# Changing a minibinder against the bacterial regulatory protein Spx

The binder covers a patch of Spx built from helices and the loop between them. Leucine, valine and isoleucine side chains lie there beside polar and charged ones.

Target sequence: MNIQIFGTKKCFDTKKAERYFKERNIKYQFIDLSMKGLSKGELQSVSAAVGLNNLINTKSKEYKTLNIENIRNISVKEEILLKNPKLYRTPIVRNGKQATVGYEPDIWKEWQ

Starting binder, 71 residues: SEHLTPAQATKQFKAQLESFMIQLRIEGEQFQERARQAGGPTPKSIRDFREFLAPLGKDLPKAIREWLAHQ

Predicted complex (target, then binder):
Amino acid sequence: MNIQIFGTKKCFDTKKAERYFKERNIKYQFIDLSMKGLSKGELQSVSAAVGLNNLINTKSKEYKTLNIENIRNISVKEEILLKNPKLYRTPIVRNGKQATVGYEPDIWKEWQ
Amino acid sequence: SEHLTPAQATKQFKAQLESFMIQLRIEGEQFQERARQAGGPTPKSIRDFREFLAPLGKDLPKAIREWLAHQ
Repeated sequence: MNIQIFGTKKCFDTKKAERYFKERNIKYQFIDLSMKGLSKGELQSVSAAVGLNNLINTKSKEYKTLNIENIRNISVKEEILLKNPKLYRTPIVRNGKQATVGYEPDIWKEWQ
Repeated sequence: SEHLTPAQATKQFKAQLESFMIQLRIEGEQFQERARQAGGPTPKSIRDFREFLAPLGKDLPKAIREWLAHQ
């Protein structure tokens, strides 16, 4: 099991995800999205698991400022996400090729 | 909020311009690749160029929209 949690220190669901793995003695790596974003390979892997559109925080200020709601092309959205990590929904939790977005303890429970 | 300072308005314009430039580049590359795979050259007519720009809609710069309307 190789857990990575992408999120921010101010996100309650990110903190809940960290607590979930810590309480179960599962080692995880925390990646602070306020410091860096996902690599292209990481984003492509996560997108394959959850869908690129599910990664976009439509409630963020950046969603309106970057005019994302009027963009339909997935490749365009992908590049904008790579350049603007504040657009991600959080937490993003990876386990190898598996991934979730948001607080998903029922999914994580089934990971072995 | 609709009220922006001049500095905030400039920052928002630059962000939307950046987003638009990314969109224009990627949509153009994908359109040219589809044309190449169909065995045709790049777009050669105003109709083809309008089809290329259609996904951008009202996000096109005003000058480009007006030019297209007069062709």

Every structure and outcome here is a computational prediction, and no binding has been measured. Each trial changes the best binder so far, called the incumbent, and is compared with it. The starting design meets Spx through its first helix.

## Trial 1: I22L

Binder I22, on the first helix, rests against target E79 and I80. In the I22L variant, predicted recognition of the target is poorer than in the incumbent. No reliable pose emerges, but since leucine is just as large and also nonpolar, shape may matter here.

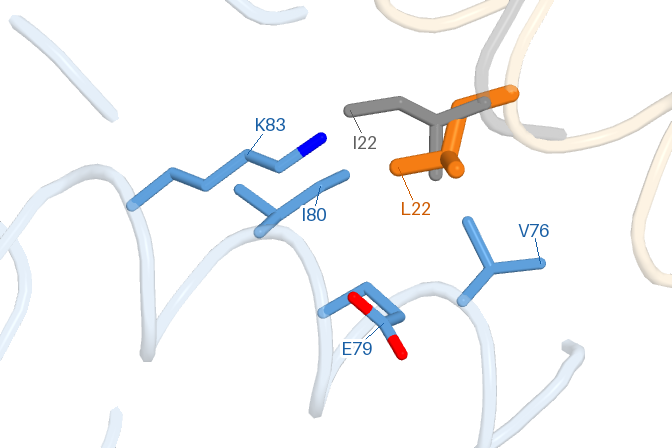
I22L near target V76, E79, I80 and K83, with the old side chain gray, the new one orange and target residues blue. Dashes in these pictures mark polar contacts in a single prediction; the text goes by what most predictions agree on, which may be fewer bonds.

## Trial 2: I22V, I26H and D59E

Binder I22 touches target E79 and I80, while I26 lies across target S75, V76 and E79. Binder D59, on the second helix, has no steady partner. The computed binding verdict is strongly unfavorable. The pose is uncertain; altering both isoleucines may spoil the packing, though no single change can be blamed.

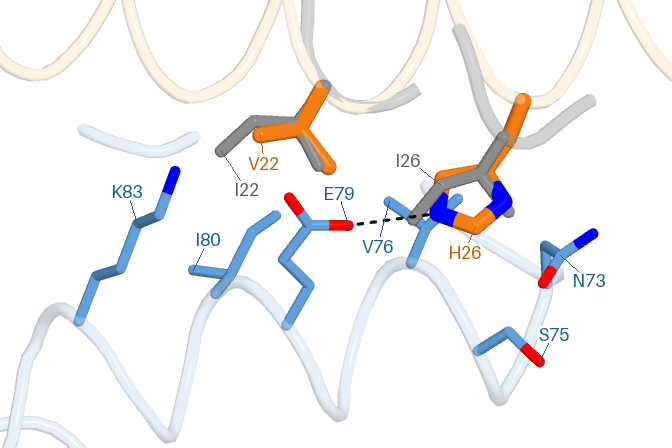
I26H and I22V near target S75, V76, E79 and I80.

## Trial 3: R25N

Binder R25, on the first helix, forms a salt bridge with target E79. With R25N, the modelled interaction is weakened. Its new contacts are unclear, but a short, neutral asparagine cannot replace that charge pair, which probably explains the loss.

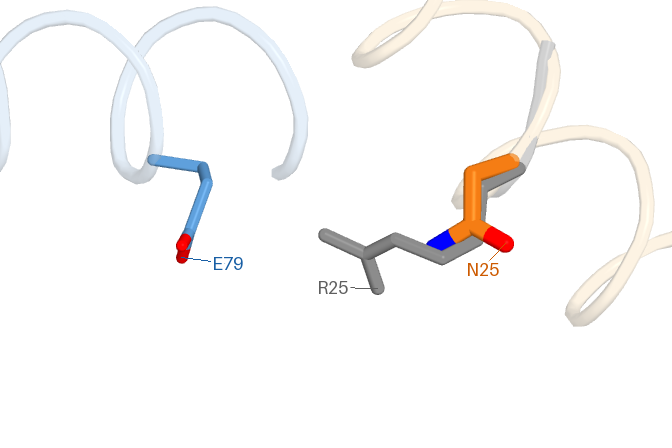
R25N beside target E79.

## Trial 4: S19Y, I22H and I26Y

Binder S19, on the first helix, touches target L66 and hydrogen-bonds to its backbone. The two isoleucines together cover target S75, V76, E79 and I80. Predicted recognition is far poorer than in the incumbent. The variant finds no dependable placement, perhaps because three rings crowd a closely fitting face.

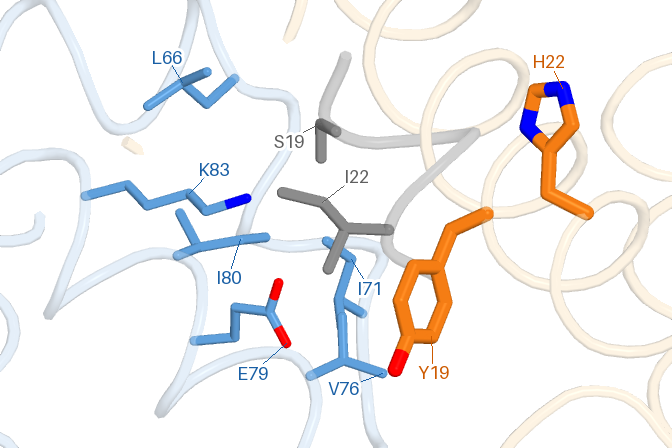
S19Y and I22H laid onto the earlier design's pose, near target L66, I71, E79 and I80.

## Trial 5: Q30I

Farther along the first helix, binder Q30 hydrogen-bonds to target N73 and S75. For Q30I, the predicted binding verdict is unfavorable. No pose can be trusted, but isoleucine's side chain cannot make those bonds and presumably suits this polar spot less well.

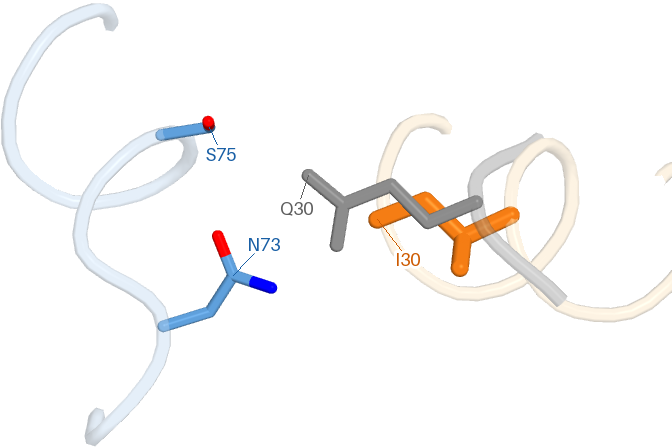
Q30I beside target N73 and S75.

## Trial 6: S1D, I22V and R25K

Binder S1, at the chain's tip, has no steady partner; I22 meets target E79 and I80, and R25 pairs with that same glutamate. The modelled interaction is weakened, and the pose is unresolved. Valine's smaller bulk or lysine's shorter reach could contribute, but the three changes cannot be separated.

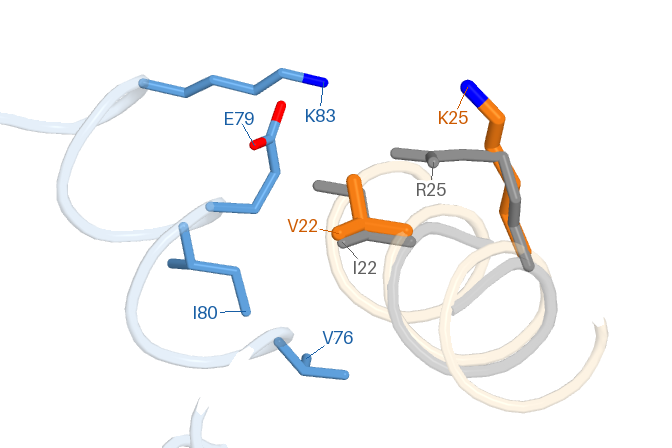
I22V and R25K near target V76, E79, I80 and K83.

## Trial 7: S19K

Lysine replaces binder S19, the serine bonded to the backbone of target L66. Predicted recognition is far poorer than in the incumbent. Without a reliable pose the reason is tentative: a long, charged side chain may fit badly among the target's nearby leucines and isoleucines.

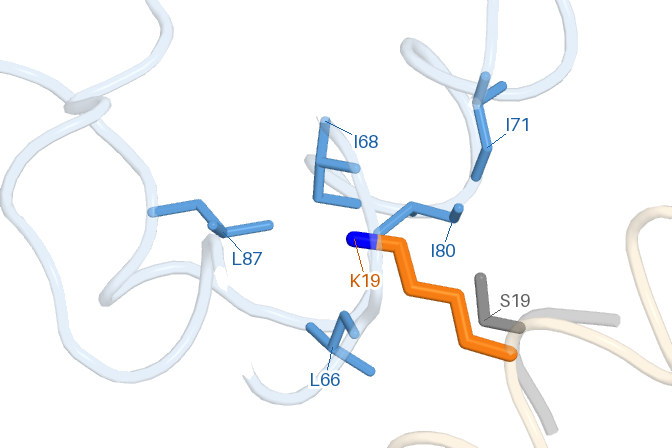
S19K laid onto the earlier design's pose, near target L66, I68, I71, I80 and L87.

## Trial 8: Q23L

Binder Q23, on the first helix, leans on target V76. For Q23L, the computed binding verdict is unfavorable. No clear placement explains why. Although its neighbour is nonpolar, this position may prefer glutamine's longer reach or polar tip.

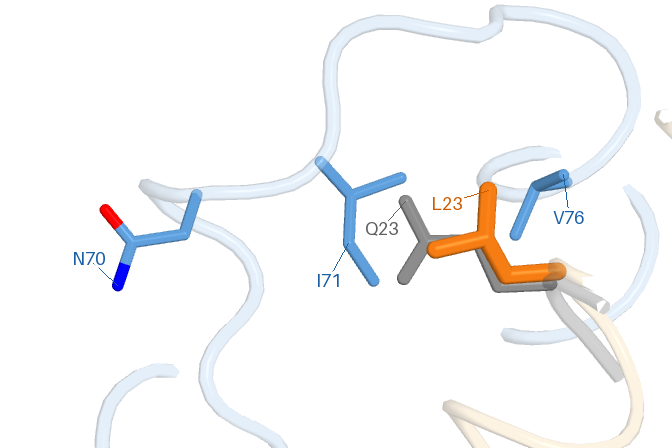
Q23L near target N70, I71 and V76.

## Trial 9: S19V

Valine replaces binder S19, which touches target L66 and bonds to its backbone. In the S19V variant, the modelled interaction is greatly strengthened. V19 gives up the hydrogen bond but nestles against both L66 and I80 of the target. A compact hydrophobic group probably fills this space better than serine does. S19V is carried forward in the new incumbent.

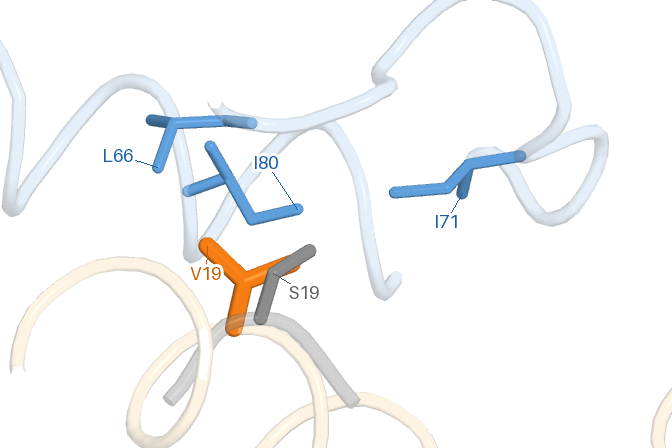
S19V among target L66, I71 and I80.

## Trial 10: Q12R

Binder Q12, early in the first helix, lies against target T65. With Q12R, predicted recognition is about equal to that of the incumbent, which stays. Arginine touches the same threonine, suggesting that either long side chain serves.

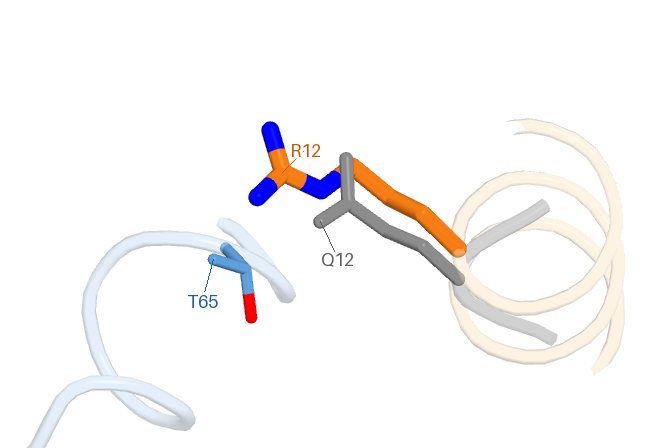
Q12R beside target T65.

## Trial 11: I26H

Binder I26 spans target S75, V76 and E79. For I26H alone, the computed binding verdict is strongly unfavorable. Histidine still touches the first two and hydrogen-bonds to the glutamate, but binder E27 and Q30 both lose their bonds to target N73. The ring seems to gain a local bond at the expense of the neighbouring network.

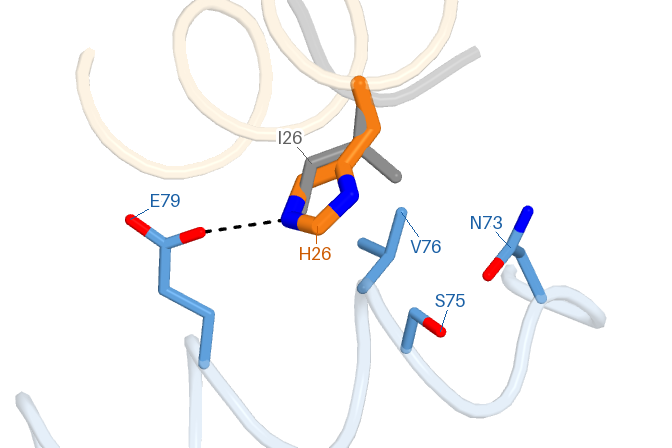
I26H near target N73, S75, V76 and E79.

## Trial 12: Q12R, P55A and K62R

Binder Q12 touches target T65, while P55 and K62, on the binder's second helix, have no steady partners. The modelled interaction is greatly strengthened, and all three changes join S19V in the incumbent.

R12 still meets target T65, A55 has no steady contact, and R62 only grazes target N67. Elsewhere, binder E18 gains a salt bridge to target K83, and target V76 now meets binder I22 instead of Q23. Since Q12R alone is neutral, the gain probably needs at least one second-helix change. Removing a proline could regularize that helix, but P55A is never tested alone.

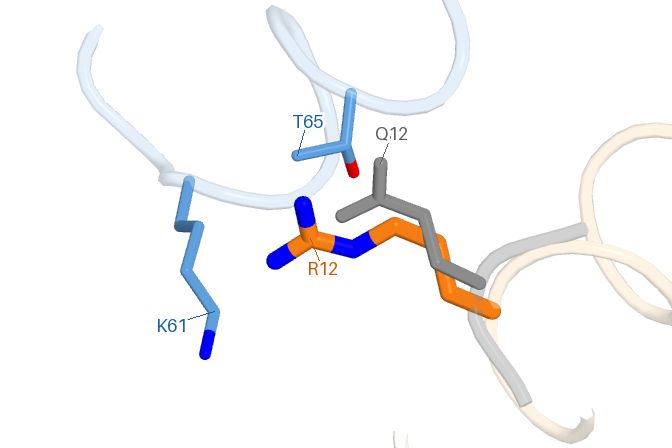
Q12R near target K61 and T65.

## Trial 13: Q16S, V19Y and I26L

On the first helix, binder Q16 bonds to the backbone of target T65, V19 meets target L66 and I80, and I26 covers target S75, V76 and E79. Predicted recognition is far poorer than in the incumbent, with no convincing pose. Tyrosine may overfill the space valine occupies, although the other changes could also contribute.

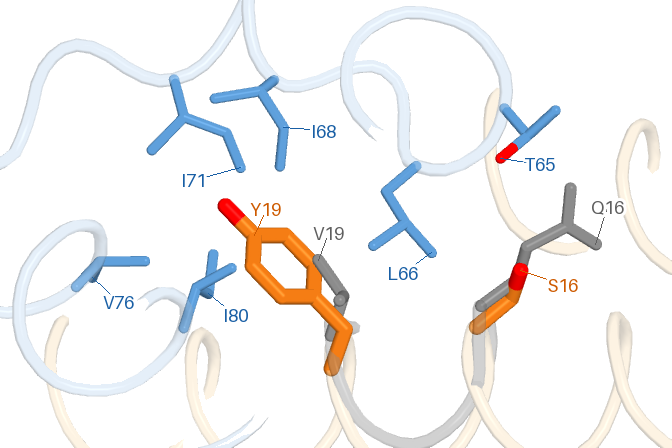
V19Y and Q16S laid onto the earlier design's pose, near target T65, L66, I71 and I80.

## Trial 14: I22L, E27S and D59H

Binder I22 now touches target V76 and E79, E27 hydrogen-bonds to target N73, and D59 brushes target N67. The computed binding verdict is strongly unfavorable. L22 keeps both partners, but S27 scarcely reaches its own, and binder R25 loses its salt bridge. H59 bonds through its backbone to target N67 and touches target N70, while binder Q23 regains target V76. These additions apparently cannot offset the lost polar contacts.

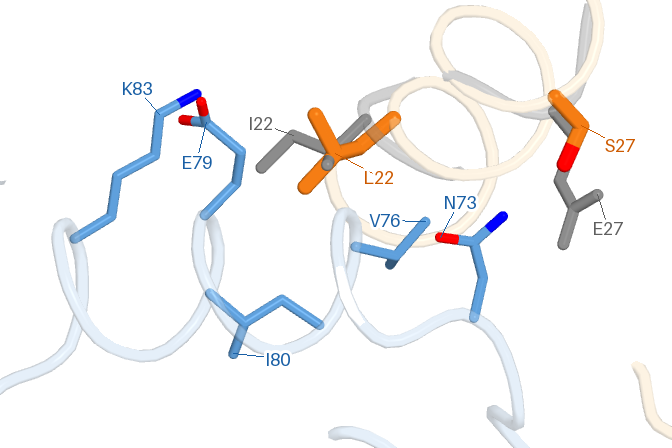
I22L and E27S near target N73, V76, E79 and I80.

## Trial 15: Q23V

In this incumbent, binder Q23 rests on target I71. With Q23V, the modelled interaction is weakened. Valine keeps that contact, but binder V19 trades target I80 for I68, and binder I22 loses target V76. The branched side chain may shift how the helix sits.

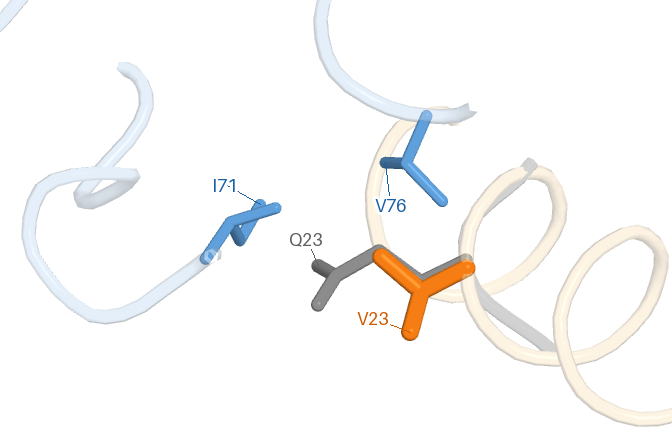
Q23V beside target I71 and V76.

## Trial 16: Q16N, I26R and R62M

Binder Q16 bonds to the backbone of target T65, I26 covers target S75, V76 and E79, and R62 skims target N67. Predicted recognition is far poorer than in the incumbent. N16 keeps its bond and adds target L66, while M62 has no steady partner. R26 bonds to target S75 and touches V76 but loses E79, despite their opposite charges. Disturbed packing there is a plausible, unisolated cause.

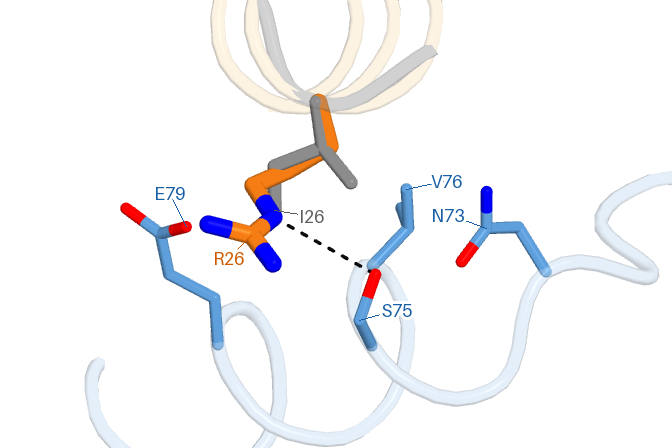
I26R near target N73, S75, V76 and E79.

## Trial 17: H70N

Binder H70, at the end of the second helix, makes no steady contact with Spx. For H70N, the predicted binding verdict is roughly neutral, and the incumbent stays. The asparagine also lies away from the target, which probably explains the indifference.

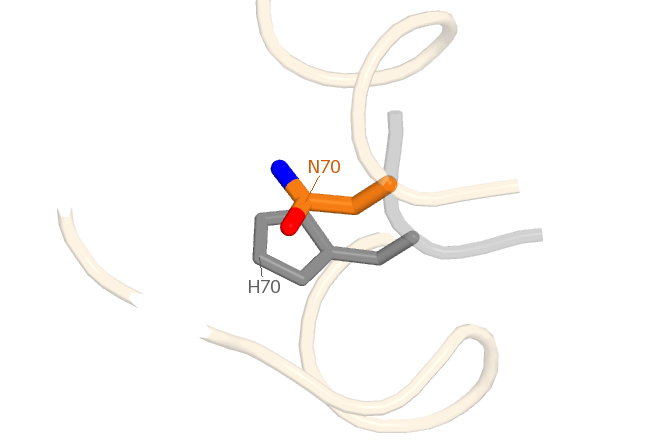
H70N on the binder, with no target residue close enough to draw.

## Trial 18: E18V, E27R and D59S

Binder E18 pairs with target K83, E27 bonds to target N73, and D59 lightly touches target N67. The modelled interaction is weakened. V18 only grazes the lysine, R27 lies against target N73 and V76 without the hydrogen bond, and S59 has no steady partner. Binder I22 gains target I80, but binder Q30 loses its bond to target S75. The polar losses probably outweigh the added packing.

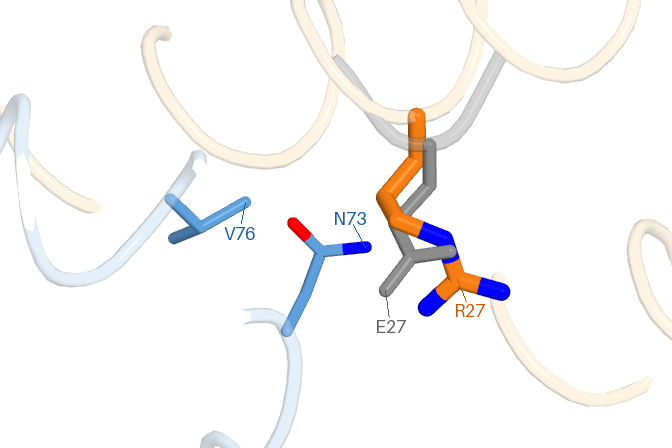
E27R beside target N73 and V76.

## The final design

The best design overall comes from trial 12 and carries Q12R, S19V, P55A and K62R. It is predicted to bind far better than the start, with a confidently modelled interface.

Final sequence: SEHLTPAQATKRFKAQLEVFMIQLRIEGEQFQERARQAGGPTPKSIRDFREFLAALGKDLPRAIREWLAHQ

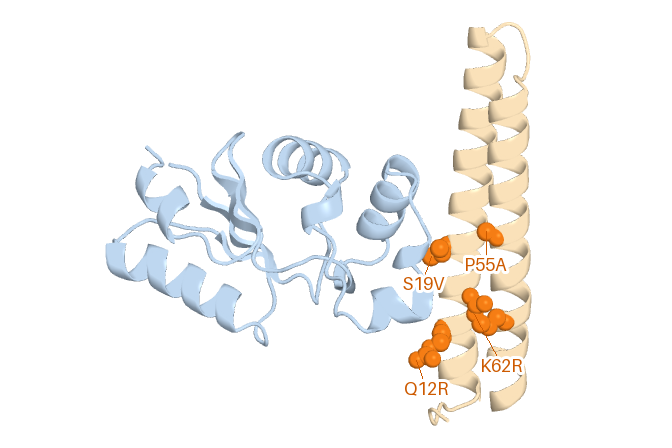
The final complex, with Spx pale blue, the binder pale orange and side chains that differ from the start as orange spheres.

## What Spx wants from a binder

The predictions favor a helix with a closely fitted hydrophobic centre. At binder position 19, they prefer a compact valine against target L66 and I80, the only gain traced to a single change. They favor isoleucine at binder positions 22 and 26, over target V76 and E79.

Around that centre, they favor polar partners: binder R25 and E18 in salt bridges with target E79 and K83, respectively, and binder E27 and Q30 bonding to target N73, with Q30 also reaching target S75. Binder Q16 bonds to the backbone of target T65, and glutamine fares better than leucine or valine at binder position 23. P55A and K62R are supported only as a group with Q12R.

The predictions argue against lysine at binder position 19, leucine at 22, histidine at 26, and removing the charge at 25 or the amide at 30. Other bulky replacements in the centre also fare poorly, though only tested in combination. A new contact is best judged alongside what its neighbours lose.